Student: The target is a bacterial MoaD/ThiS family protein. Its site combines exposed hydrophobic side chains with several arginines.

The target sequence: MAIKVLIPTPLRRFTNDQASAEVDAATVGEALAALDAQFPGIQARICEPDGRIRRFVNVFVNGSDVRSLGGANAEIKDGDEIGIIPAMAGGQ

The starting minibinder: SDEEFEGGVPRRYVRELRRRFRRYRREAAREGEEDSAAIIEEYLRNPELLHAAARLYVKMLRAAQ

The two are predicted to dock like this:
Amino acid sequence: MAIKVLIPTPLRRFTNDQASAEVDAATVGEALAALDAQFPGIQARICEPDGRIRRFVNVFVNGSDVRSLGGANAEIKDGDEIGIIPAMAGGQ
Amino acid sequence: SDEEFEGGVPRRYVRELRRRFRRYRREAAREGEEDSAAIIEEYLRNPELLHAAARLYVKMLRAAQ
């Protein structure tokens, strides 16, 4: 079943201007890799080569910052929503 | 008074987030993270994006109490 990933406007050049995409995954990191399989190049804008979310990027699951949920290892379930935005606090 | 609202939150939080984003944009550029800097720049240039981020910012601050 599907996880919905909301694509911020600055990244829509990688998604043919789509505002969202659906992926199947059990963790945030897997969701971002699956997103990249659909839209090559987008994961590198969000993650380091080792899969860690980049310092200046924040990822949210259902409005909650994934850093409090295990970062890229944060578990997700069918129907969850992932948001991608610039880092705001705590990461610096 | 200083408690005017912008984008549904007290303006002081929007100003604080704007300052943080400007700092992070400079740091990202210095570190060669050009895509990150460009993403931050879009939030700085688009009030709707900045305000949405500010609402999340306030939620995060409240959760830390």

Tutor: Every structure and outcome here is computed, with effects judged from a predicted interface rather than measured.

Student: The first candidate changes Leu17 to Val and Phe21 to Asp in helix 1, Glu33 to Asn in the loop, and Asp35 to Asn in helix 2. Originally, the first two touch target Met88, and the acids pair with target Arg54 and Arg45. Does it hold on more tightly?

Tutor: Seemingly not; its predicted grip loosens, and no reliable pose emerges. Losing hydrophobic packing and salt bridges together may explain that.

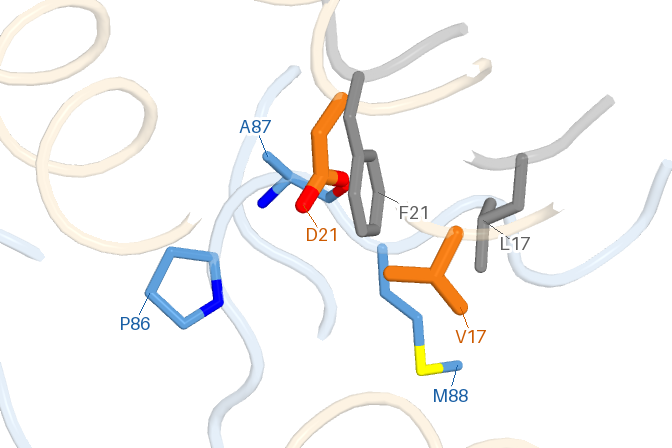
Phe21 to Asp and Leu17 to Val near target Pro86 and Met88, with old side chains gray, new ones orange and target residues blue. These views use one predicted model apiece and draw its polar contacts as dashes; the text counts only contacts that most of the models share.

Student: Binder Ala28, in helix 1, touches target Phe56. True or false: Ala28 to Tyr weakens binding.

Tutor: False; predicted binding barely shifts. The tyrosine hydrogen-bonds to target Arg55's backbone, but the pose moves and some packing on target Met88 disappears, perhaps cancelling the benefit.

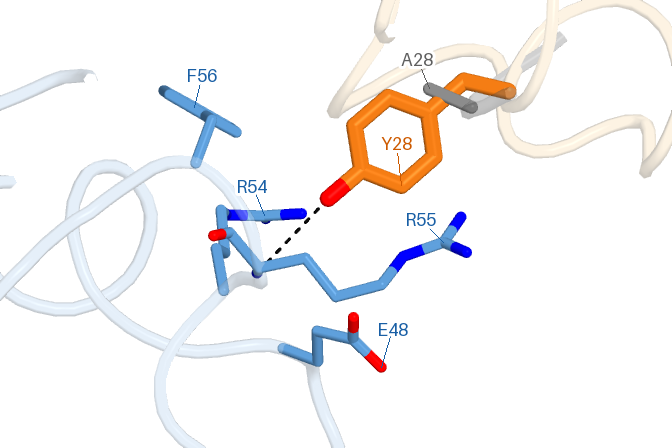
Ala28 to Tyr near target Arg55 and Phe56, with the old binder overlaid on the new pose.

Student: In helix 3, Leu50 has no lasting contact and Met60 touches target Phe60. Does Leu50 to Met with Met60 to Gln help or harm?

Tutor: It helps in the prediction, and this becomes the parent sequence. The glutamine keeps the packing and hydrogen-bonds to target Asp65, a plausible reason, though neither change is tested alone.

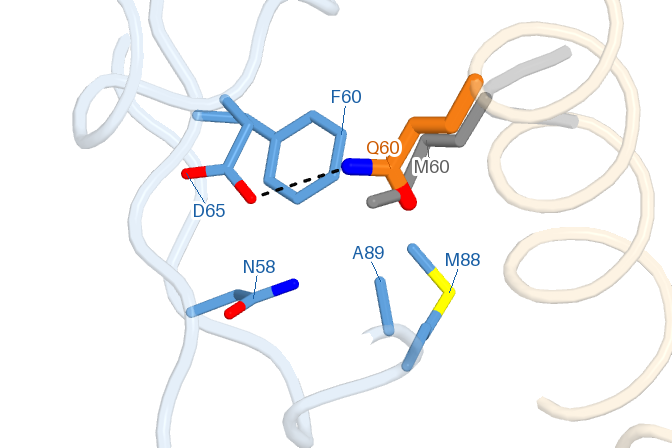
Met60 to Gln near target Phe60 and Asp65.

Student: Ala38, in helix 2, only grazes target Pro10. Is Ala38 to Tyr a gain-of-binding change?

Tutor: Yes, it gains predicted binding and is carried forward. The ring lies against target Pro10 and Arg13, probably covering surface that alanine cannot reach.

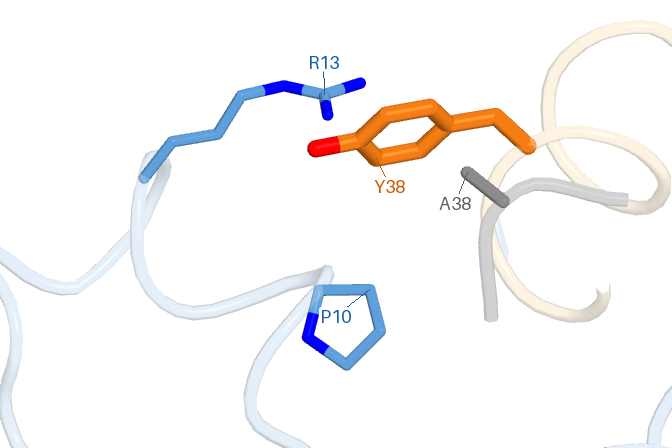
Ala38 to Tyr beside target Pro10 and Arg13.

Student: Next come Tyr38 to Ala, Ile40 to Thr, Tyr43 to His and, away from the interface, Met50 to Phe. In helix 2, Ile40 touches target Pro86, and Tyr43 touches target Pro8, Pro10, Ile85 and Pro86. Helpful or harmful?

Tutor: Harmful, as modelled. The histidine reaches only target Ile85 and Pro86, and the alanine misses target Arg13. Thinner packing may be responsible, but no change is isolated.

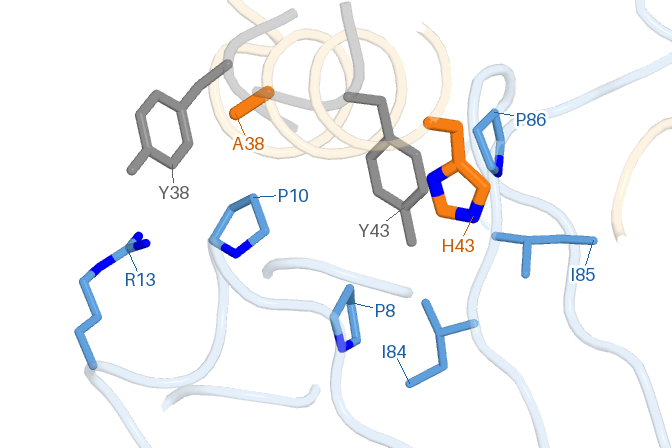
Tyr43 to His and Tyr38 to Ala near target Pro10, Arg13, Ile85 and Pro86.

Student: Consider Leu17 to Phe, Tyr24 to Met, Asp35 to Glu and Tyr43 to Phe. Tyr24, in helix 1, touches target Phe56, Ala87 and Met88 and hydrogen-bonds to target Ala89's backbone. Stronger or weaker than the parent sequence?

Tutor: Far weaker by prediction. With no dependable pose, the contacts cannot say why.

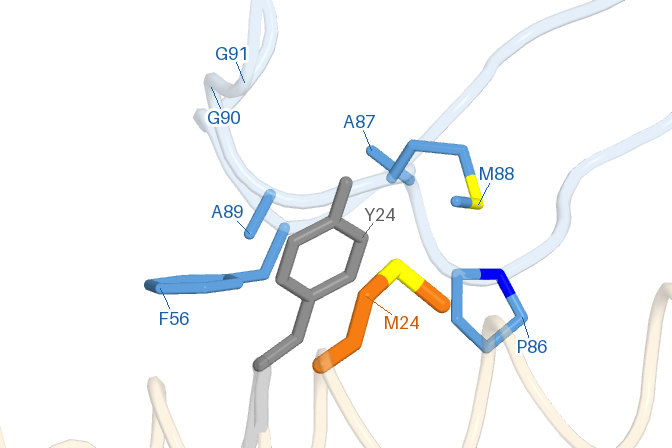
Tyr24 to Met near target Phe56, Met88 and Ala89.

Student: In helix 2, Glu41 has no stable contact and Glu42 rests on target Pro10. Does Glu41 to Ala with Glu42 to Asp tighten the hold?

Tutor: Seemingly not; the modelled grip loosens greatly. The aspartate still touches that proline, but binder Tyr38 loses target Arg13, and binder Tyr43 loses target Pro8.

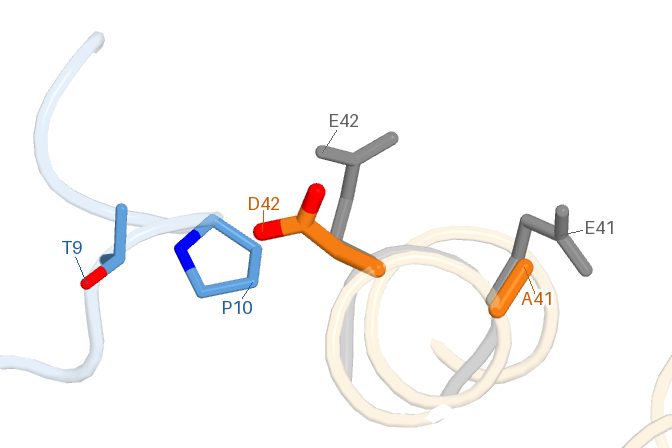
Glu42 to Asp and Glu41 to Ala near target Thr9 and Pro10.

Student: True or false: Glu42 to Asp alone, beside that same proline, weakens binding.

Tutor: True, predicted binding becomes far weaker. Shortening this acid is enough to hurt this parent sequence, although the unchanged contacts offer no explanation.

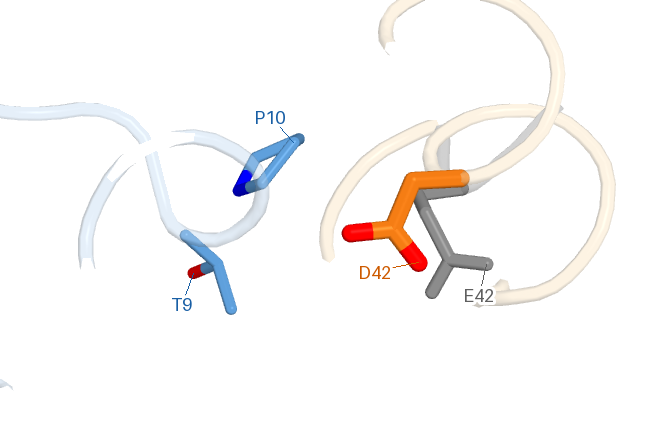
Glu42 to Asp beside target Thr9 and Pro10.

Student: Now take Glu31 to Asp, Tyr38 to Ala, Glu42 to Asp and binder Glu48 to Arg. Glu31, in helix 1, pairs with target Arg55 and touches target Phe56; Glu48, in helix 3, has no steady partner. Summarise the consequence.

Tutor: Enhanced predicted binding, so all four enter the parent sequence. Binder Asp31 keeps only the salt bridge, and binder Asp42 now hydrogen-bonds to target Thr9. Binder Asp35 and Ile39 gain target Leu11 and Pro8, respectively. Perhaps helix 2 settles differently, accommodating the shorter acid, but the credit belongs to the combination.

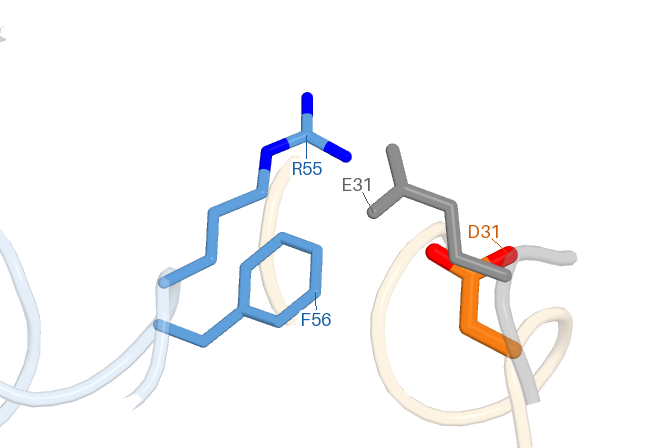
Glu31 to Asp near target Arg55 and Phe56.

Student: Binder Tyr24 now touches target Phe56 and Ala87. Does Tyr24 to Phe count as a gain?

Tutor: No, it is predicted to be neutral despite added contacts with target Met88 and Ala89. The hydroxyl seems dispensable.

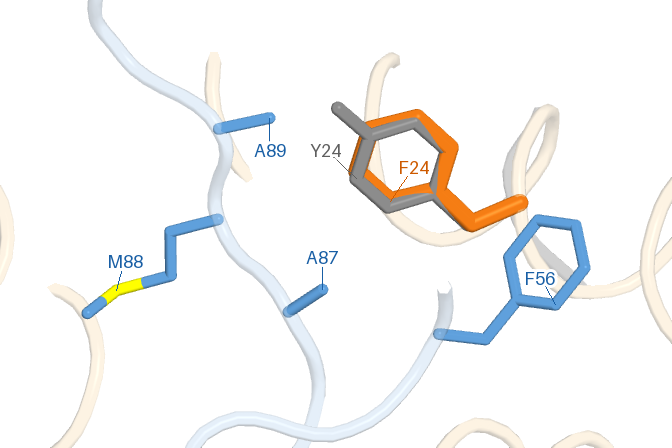
Tyr24 to Phe among target Phe56, Ala87, Met88 and Ala89.

Student: Ser36, in helix 2, brushes target Arg54, Phe56 and Val57. Tell me plainly whether Ser36 to Ile helps or harms.

Tutor: It harms predicted binding severely, leaving no trustworthy pose. A branched, nonpolar side chain may not fit there.

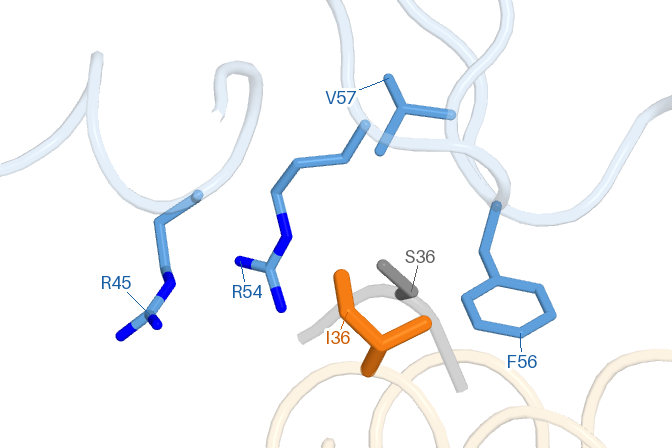
Ser36 to Ile near target Arg54, Phe56 and Val57.

Student: Is Tyr24 to Asn, replacing the ring beside target Phe56 and Ala87, stronger or weaker?

Tutor: Neither; it is modelled about on par. The asparagine touches only target Phe56, and binder Arg20 loses its hydrogen bond to target Met88's backbone. Apparently the ring is optional too.

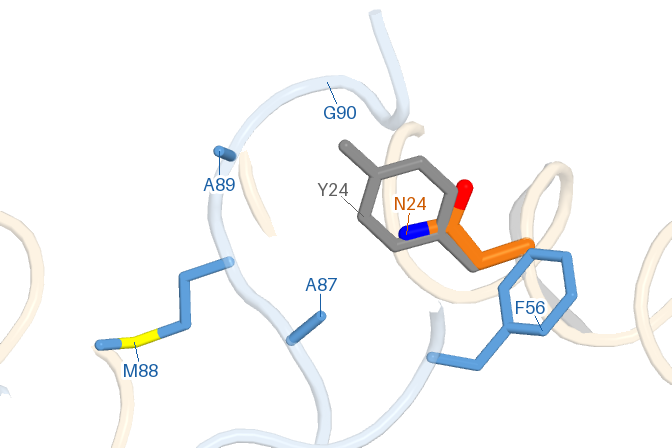
Tyr24 to Asn near target Phe56, Ala87 and Met88.

Student: Binder Ala28 meets target Phe56, and binder Tyr43 meets target Ile85 and Pro86. Does Ala28 to Leu with Tyr43 to Leu hold more tightly?

Tutor: Seemingly not; the computed grip loosens sharply and the pose is uncertain. The earlier tolerance of tyrosine at binder position 28 casts suspicion on the lost ring, though either leucine could be responsible.

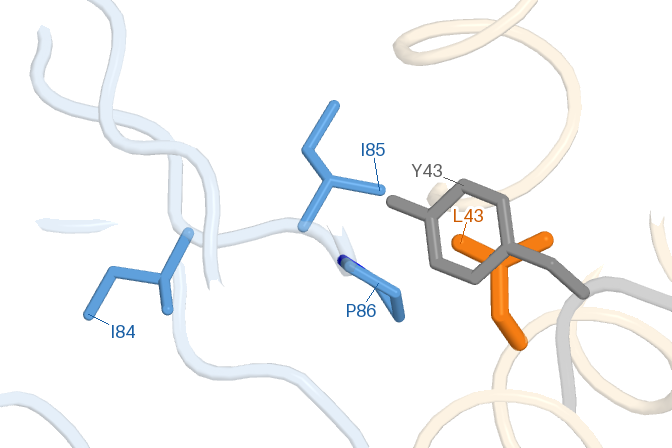
Tyr43 to Leu near target Ile85 and Pro86.

Student: True or false: Tyr43 to Phe, on that same patch, weakens binding.

Tutor: False; predicted binding hardly moves. Both contacts persist, suggesting that the ring does the packing without needing its hydroxyl.

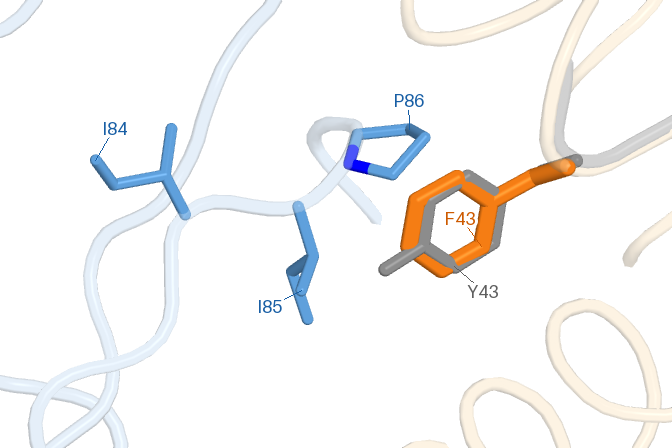
Tyr43 to Phe near target Ile85 and Pro86.

Student: Another candidate combines Asp31 to Glu, Glu33 to Met, Glu41 to Ala and Gln60 to Met. Binder Glu33 pairs with target Arg54, though near the like-charged target Glu48; binder Gln60 now just touches target Phe60. What is the consequence?

Tutor: Greatly reduced predicted binding. Binder Met33 retains only target Phe56, while the other changed positions keep their contacts as before. The missing salt bridge is a likely but unproven cause.

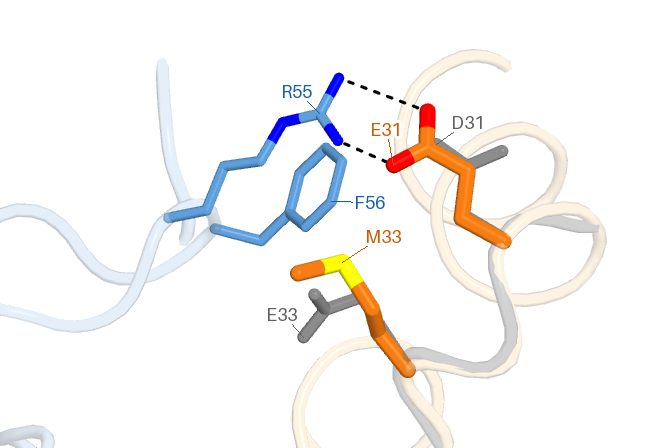
Glu33 to Met and Asp31 to Glu near target Arg55 and Phe56, with the old binder overlaid on the new pose.

Student: Take Tyr24 to Asn, Asp31 to Glu, binder Arg45 to Asn and Lys59 to Arg. The first two meet target Phe56 and Arg55, respectively; the others, in helices 2 and 3, lack steady contacts. Is this a gain?

Tutor: No, predicted binding is neutral. Binder Glu31 adds target Phe56, and binder Arg59 hydrogen-bonds to target Gly63's backbone, while binder Asn24 loses target Ala87. These may be minor or offsetting effects.

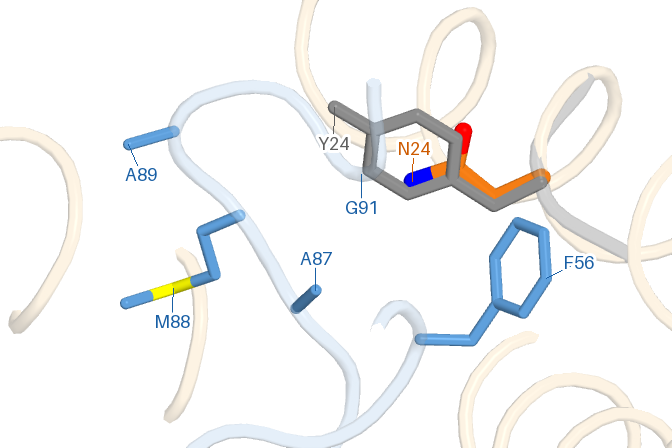
Tyr24 to Asn near target Phe56, Ala87 and Ala89.

Student: Which design is best overall?

Tutor: The one carrying Glu31 to Asp, Glu42 to Asp, Glu48 to Arg, Leu50 to Met and Met60 to Gln. It has a confidently modelled interface and is predicted to bind far better than the start.

Its sequence: SDEEFEGGVPRRYVRELRRRFRRYRREAARDGEEDSAAIIEDYLRNPRLMHAAARLYVKQLRAAQ

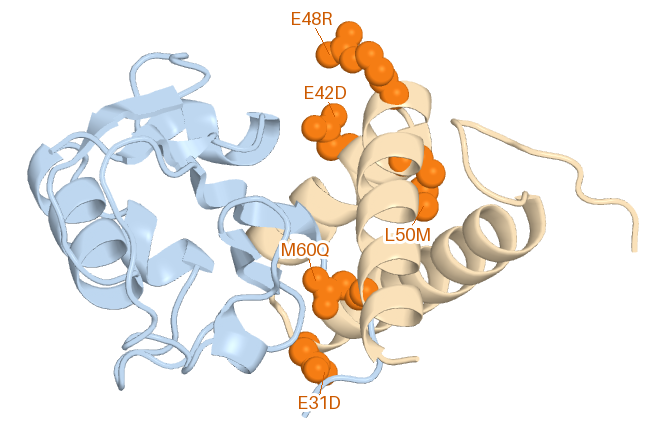
The final complex, with the target pale blue, the binder pale orange and side chains differing from the start as orange spheres.

Student: What does this target want from a binder?

Tutor: The predictions favor hydrophobic packing bordered by acids. Binder Leu17, Phe21 and Tyr57 surround target Met88, while binder Ile39, Ile40 and a Tyr or Phe at 43 cover the target's prolines and Ile85. Binder acids at 27, 31, 33 and 35 meet the target's arginines. Binder Leu56 and Gln60 cover target Phe60, with the glutamine favored alongside binder Met50.

On the binder, position 24 tolerates Phe or Asn, but 38 and 42 depend on context: Tyr38 is favored with Glu42, and Asp42 only in a combination that includes Ala38. The predictions argue against bulk at 36 and, less certainly, against removing the acid at 33, charging 21, or putting His or Leu at 43.